Mutating a nanobody against a DUF1922 protein

The target was a DUF1922 domain-containing protein from Ignisphaera, possibly a single domain of it. All structures and binding outcomes in this document were predicted computationally, not measured.

Target sequence: MTLYAIIQCPKCKQYIAVREGSKTFRCPYCGTRNRLLDDSGKPILRIYMIVEGRRVPEVLAAIKSGKLSL

Starting nanobody: QVQLQESGGGLVQAGGSLRLSCAASGHTISYYAMGWFRQAPGKEREFVGAISGSGSLTSYADSVKDRFTISRDNAKNTVYLEMNNLKPEDTAVYYCAADLNYLNLLRGNLPYAYWGQGTQVTVSS

Folding the sequences together gives this model.
Amino acid sequence: MTLYAIIQCPKCKQYIAVREGSKTFRCPYCGTRNRLLDDSGKPILRIYMIVEGRRVPEVLAAIKSGKLSL
Amino acid sequence: QVQLQESGGGLVQAGGSLRLSCAASGHTISYYAMGWFRQAPGKEREFVGAISGSGSLTSYADSVKDRFTISRDNAKNTVYLEMNNLKPEDTAVYYCAADLNYLNLLRGNLPYAYWGQGTQVTVSS
């Protein structure tokens, strides 16, 4: 089972899903590359939610519509 | 703005069973991982178990594994703790907690969690 972290892109402020455990990511909205974890594995951005991969589309839609506020 | 209320606690003889409920209001809990914690007098609050938002992932403290079962009914906005083969050392106030981050429930890092008021469970010998 694959878990995803919901984070806020530090540049464009969109909420995005990144595979749990990823050290870096590229924002699909603005293209910026950022770190998520430091060398010891600690998050350097706030992780708002942990979601199973199959629920990611539903959760992102709920955030966009305001049904789920982070 | 998730409000949680535990119920179902009480006095039970060792070897007995209880089912605790945690009813949520103010928001659907289907997005939240849910946890059960307990605190005995003079002890720190300890993790009992957790269930993911979908219910597909569960985790339990070693001391309760195979005796306690967490379940959820997202349509009723409620989480349950079925406790079997109860022992005097299970005596505690039991709290439910809601957190969007399932892993934080397991790690005990809960600055954003919502908490219930607790329900007393007393197990007599």

Numbering runs sequentially along each chain, not by an antibody scheme. The target's site comprised strand residues (L3, Y48–I50, E52), helical residues (R54, R55, E58, V59, A62) and loop residues including M1, E20 and L68. The nanobody engaged it through three loops: CDR1 (including positions 30 and 31), CDR2 (54, 56, 57) and CDR3 (100, 101, 103, 112). Each variant was made from and compared with the baseline, the best design so far. Mutated positions always belong to the nanobody.

Variant 1. Y to E at position 31 and L to R at 57 were predicted to destabilize the complex greatly. Y31 had packed against target M49, V59, A62 and L68, and L57 against target M1 and L3. No reliable binding geometry remained, plausibly because charges suit these nonpolar surfaces poorly.

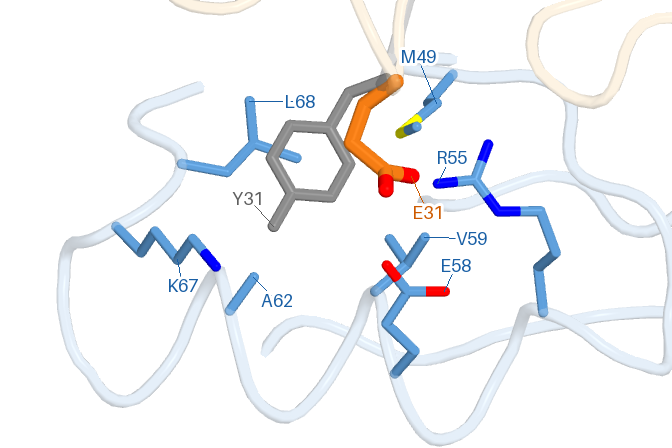
Y to E at 31, overlaid on the baseline pose near target M49, V59 and L68, with the old side chain gray, the new orange and the target blue. Dashes in these pictures mark polar contacts in a single prediction; the text follows the consensus of the predictions, so the two can differ.

Variant 2. With Y to G at position 102 and L to F at 103, the model predicted severe destabilization and no dependable placement. Y102 had grazed target I50, while L103 lay against target E20 and I50. Glycine may have loosened CDR3, but its effect could not be separated from phenylalanine's.

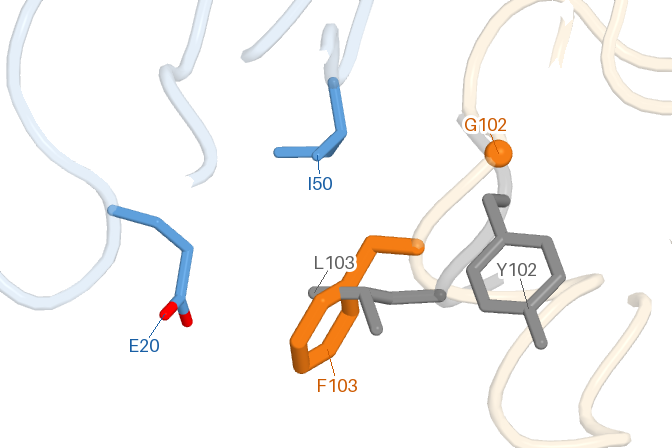
Y to G at 102 and L to F at 103, with target E20 and I50.

Variant 3. S to R at position 30 plus Y to F at 112 was predicted to destabilize the complex. R30 kept the backbone hydrogen bond to target R55, and F112 still met target R46. Salt bridges formed from R30 to target E58 and from nanobody R107 to target E20, but repulsion between R30 and target R55 may have outweighed them.

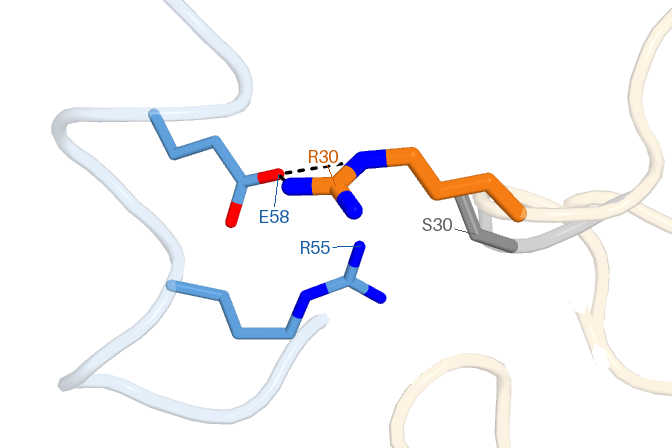
S to R at 30, with target R55 and E58.

Variant 4. H to V at position 27 and L to V at 100 brought a large predicted destabilization. H27 had only brushed target K67 and L68, whereas L100 packed on target M49 and hydrogen-bonded, backbone to backbone, with target I50. The variant could not be placed reliably; shorter, branched valine perhaps fitted that anchor badly.

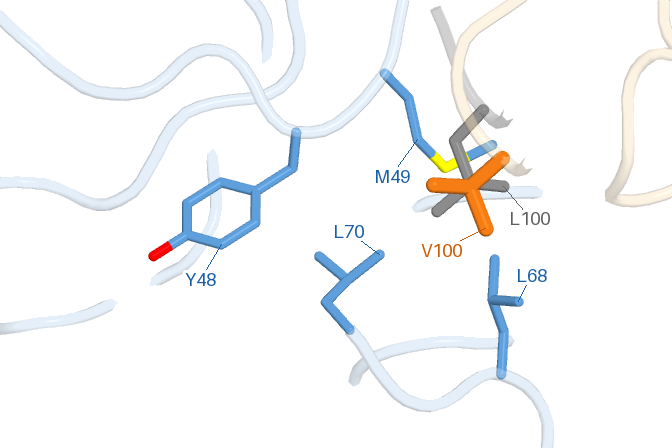
L to V at 100, with target Y48, M49 and L68.

Variant 5. L to Y at position 100 with Y to E at 112 was predicted to destabilize the complex. Y100 preserved leucine's contacts and reached target L68 and L70, while E112 replaced packing on target R46 with a salt bridge. Nanobody Y31, however, lost target A62, suggesting that the larger ring disturbed neighbouring packing.

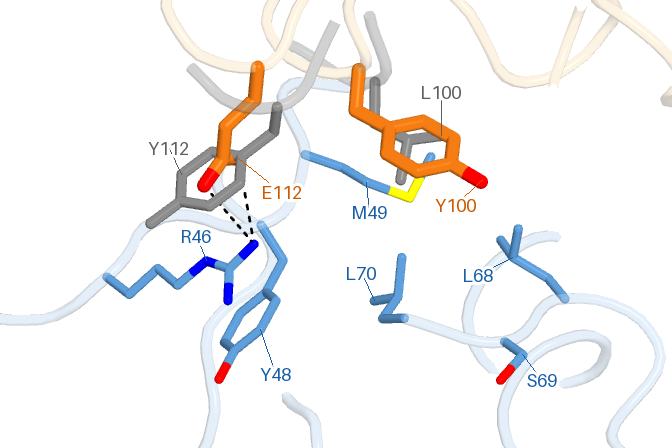
L to Y at 100 and Y to E at 112, with target R46, M49, L68 and L70.

Variant 6. Combining S to G at position 30, L to V at 103 and Y to H at 112 lowered predicted stability. G30 and H112 retained their predecessors' contacts, and nanobody N101 gained a hydrogen bond to the target I47 backbone. V103 scarcely reached target E20 and I50, so lost packing was a likely cost.

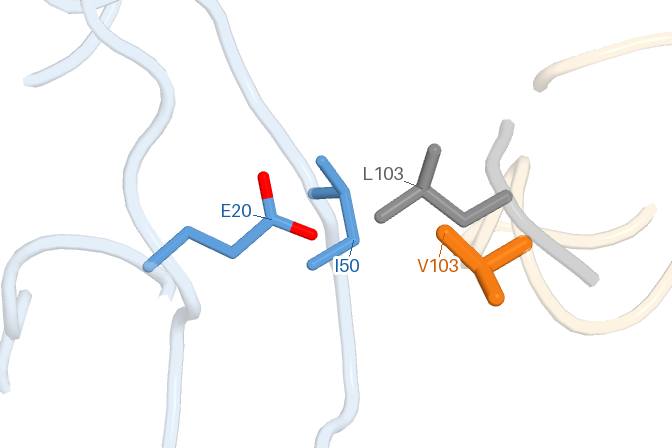
L to V at 103, with target E20 and I50.

Variant 7. S to T at position 54 and Y to E at 112 were predicted to destabilize the complex. T54 kept the hydrogen bond to target E52 and packed on E52 and R55, but lost the bond to target R54. Nanobody Y31 gained contact with target R55. Again, a salt bridge from E112 to target R46 brought no net benefit.

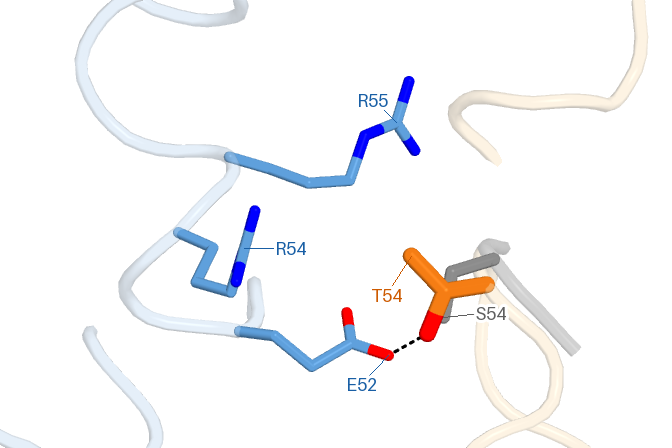
S to T at 54, with target E52, R54 and R55.

Variant 8. Y to E at position 31, S to R at 54 and Y to W at 112 sharply destabilized the predicted complex, leaving its geometry uncertain. Possible causes included the loss of Y31's nonpolar packing and the arrival of arginine beside target R54 and R55, where serine had hydrogen-bonded.

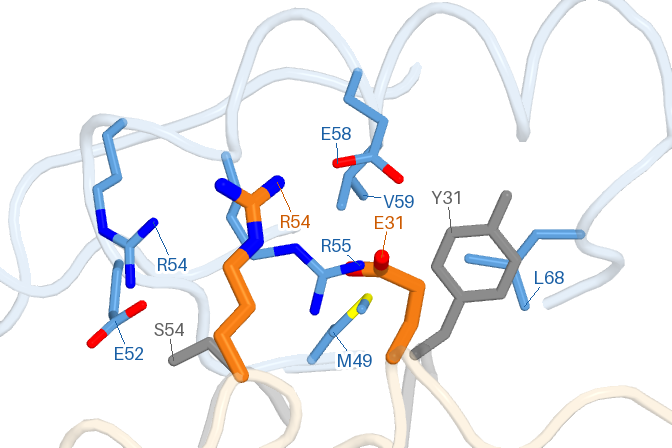
Y to E at 31 and S to R at 54, overlaid on the baseline pose near target M49, E52, R54 and R55.

Variant 9. For S to A at position 52, L to V at 100 and Y to R at 112, strong destabilization was predicted, with no credible pose. S52 had barely met target E52. Valine again shortened the side chain facing target M49, and arginine may have repelled target R46.

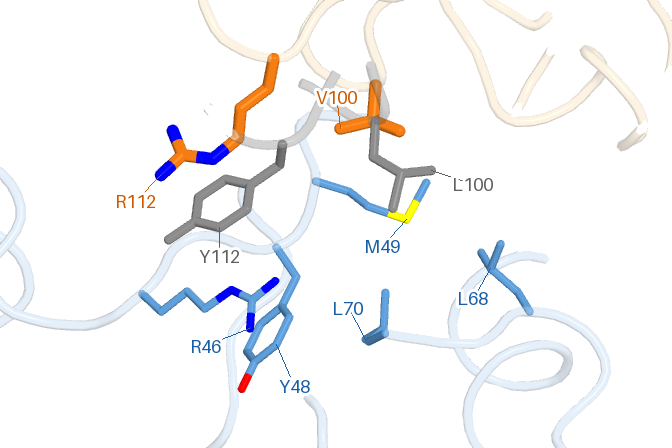
L to V at 100 and Y to R at 112, with target R46 and M49.

Variant 10. A to S at position 33, S to T at 52 and S to L at 54 were predicted to stabilize the complex, and became the baseline. Position 33 made no lasting contact, but T52 turned a glancing contact with target E52 into a hydrogen bond. L54 traded serine's bonds for a backbone bond to target E52 and packing on E52 and R55, whose side chains have nonpolar stems. Nanobody Y102 also settled against target I50. Individual contributions were unresolved.

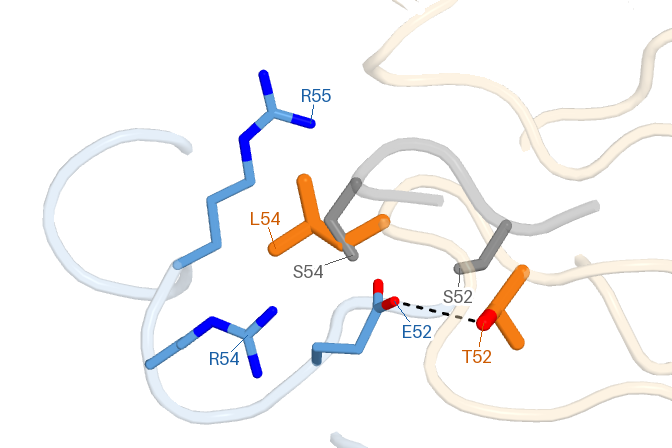
S to T at 52 and S to L at 54, with target E52, R54 and R55.

Variant 11. G to Y at position 55 with L to P at 100 was predicted to destabilize the complex severely, and no convincing pose emerged. G55 had lightly touched target E52, where a ring might crowd the loop. Proline lacks an amide hydrogen and could have disrupted backbone pairing with target I50.

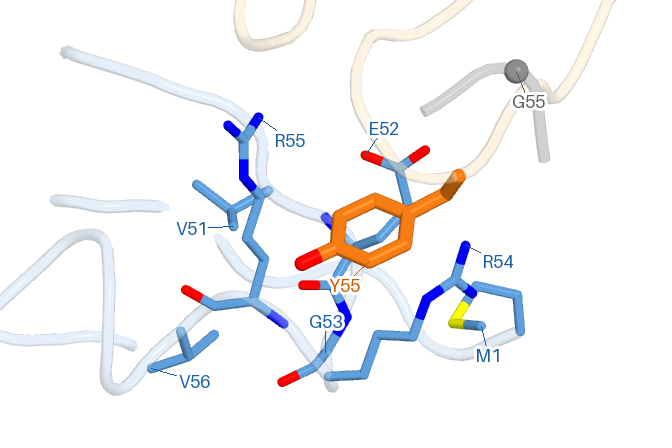
G to Y at 55, overlaid on the baseline pose near target E52, G53 and R54.

Variant 12. S to G at position 56 and L to Y at 100 caused a large drop in predicted stability. Glycine removed a side chain that had packed on and hydrogen-bonded to target E52. Tyrosine at 100 had allowed a defined pose in variant 5; this combination did not.

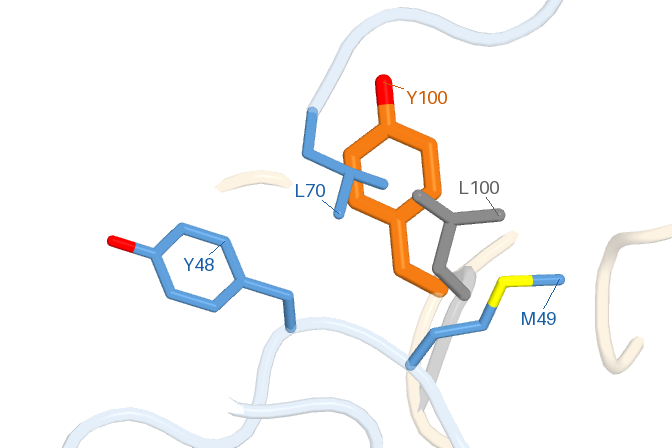
L to Y at 100, overlaid on the baseline pose near target Y48, M49 and L70.

Variant 13. T to S at position 52, paired with L to Y at 100, was predicted to destabilize the complex greatly. The binding geometry became unreliable. Serine could in principle keep threonine's hydrogen bond to target E52, casting suspicion on the bulky tyrosine beside target M49, without proving it responsible.

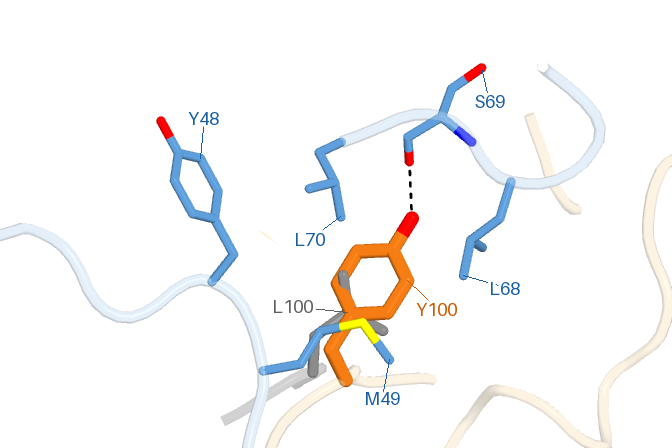
L to Y at 100, with target M49, L68 and L70.

Variant 14. L to T at position 57 and L to Y at 103 stabilized the predicted complex, and both were carried forward. T57, like the baseline's leucine, only skimmed target L3, which nanobody T52 now packed against. Y103 maintained contact with target E20 and I50. A ring bearing a hydroxyl plausibly suited this partly charged, partly nonpolar patch.

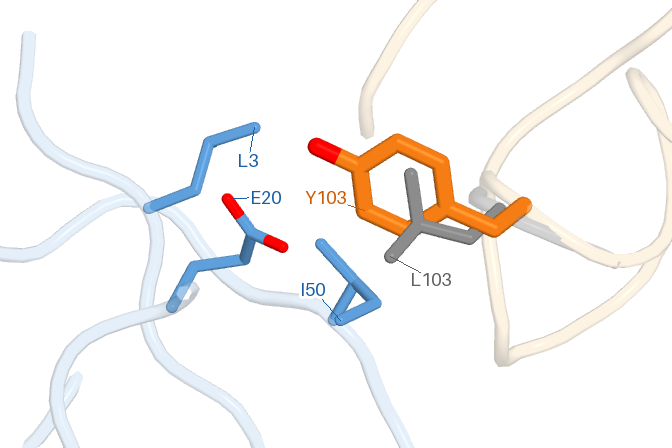
L to Y at 103, with target L3, E20 and I50.

Variant 15. S to I at position 30, Y to W at 31 and S to A at 33 were predicted to destabilize the complex strongly. I30 lost serine's hydrogen bonds to target R55. W31 touched target V59, A62 and L68 but gave up M49, R55 and a hydrogen bond to E58. CDR2 contacts rearranged too: T57 bonded to target E52 while L54 let go of it, suggesting a shifted fit.

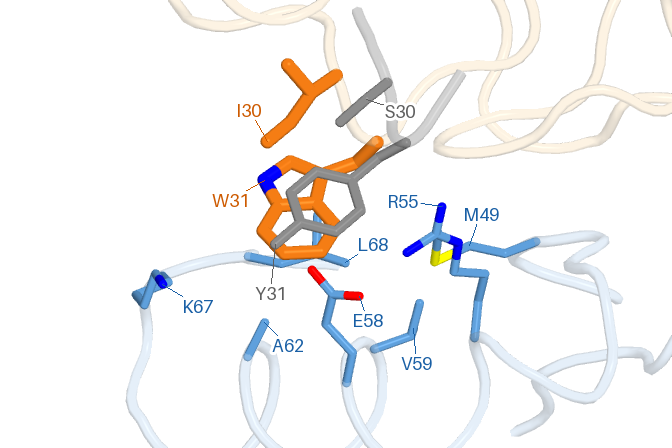
S to I at 30 and Y to W at 31, with target M49, R55, E58 and V59.

Variant 16. With T to G at position 52 and L to E at 100, predicted stability fell steeply and no trustworthy pose remained. Glycine removed the side chain contacting target L3 and E52, while glutamate probably placed an unfavorable charge against target M49.

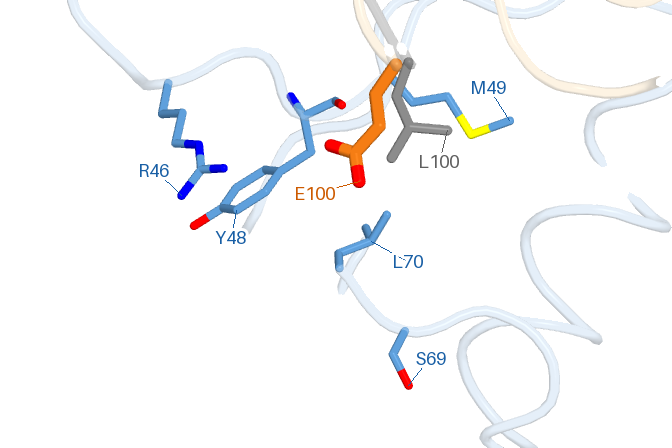
L to E at 100, overlaid on the baseline pose near target Y48 and M49.

Variant 17. T to N at position 52, L to R at 100 and Y to W at 102 were predicted to destabilize the complex heavily. The original residues had packed on target L3, M49 and I50, respectively. The variant lacked a reliable pose, perhaps because a positive charge suited position 100 no better than a negative one.

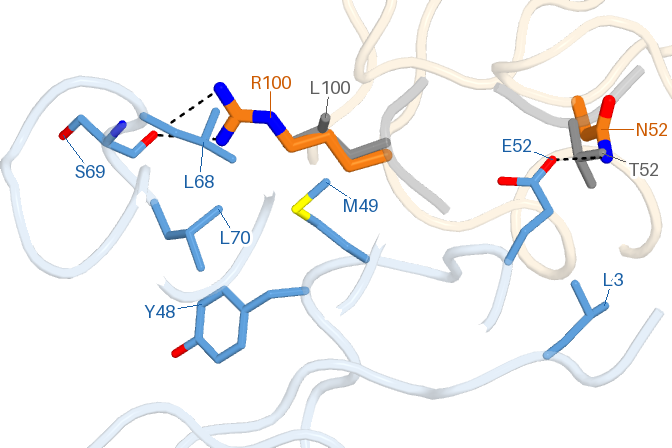
T to N at 52 and L to R at 100, with target L3, M49 and E52.

Variant 18. Y to F at position 102 and Y to N at 112 were predicted to stabilize the complex, and both were kept. F102 packed on target I50 as tyrosine had, and position 112 had no persistent contact before or after. These contacts did not explain the gain.

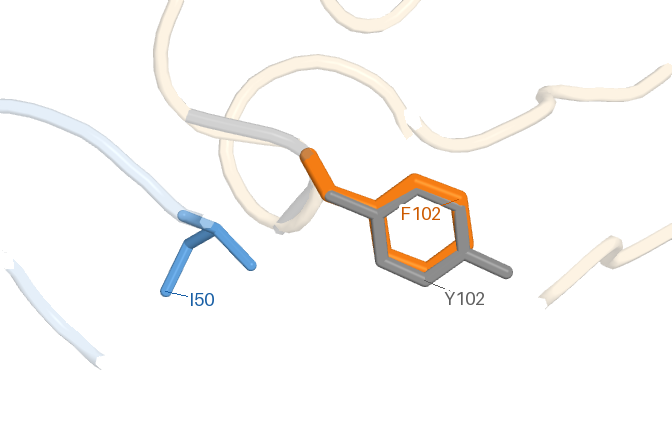
Y to F at 102, with target I50.

Variant 18 was the best design overall, with a confidently modelled interface and far greater predicted stability than the start. It carried the mutations of variants 10, 14 and 18.

Final nanobody: QVQLQESGGGLVQAGGSLRLSCAASGHTISYYSMGWFRQAPGKEREFVGAITGLGSTTSYADSVKDRFTISRDNAKNTVYLEMNNLKPEDTAVYYCAADLNFYNLLRGNLPNAYWGQGTQVTVSS

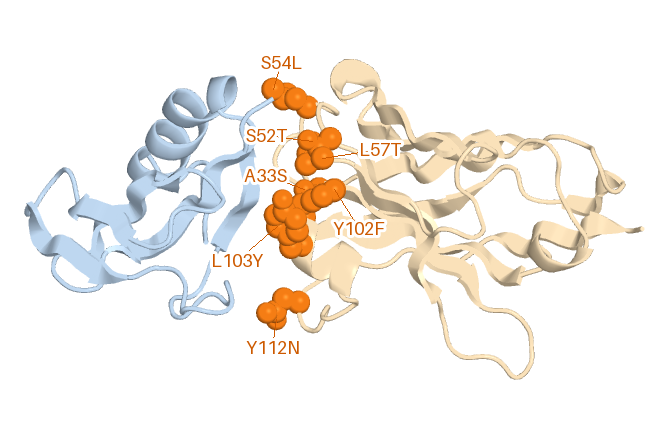
The final complex, with the target pale blue, the nanobody pale orange and side chains differing from the start as orange spheres.

The predictions favored a binder that covered the target's nonpolar strand residues and hydrogen-bonded to nearby acids. Nanobody L100 packed on target M49 and paired with the I50 backbone, and Y31 covered target M49, V59 and L68, beside a small, polar S30 bonded to target R55. Around target E52, the preferred set was hydroxyl-bearing T52 and S56, nonpolar L54 and compact G55. Over target I50, it was N101 with aromatic F102 and Y103, the last ultimately hydrogen-bonding to target E20. Although no mutation was tested alone, the predictions argued against replacing L100 or Y31, placing arginine near target R55, shrinking position 103, or relying on a salt bridge to target R46.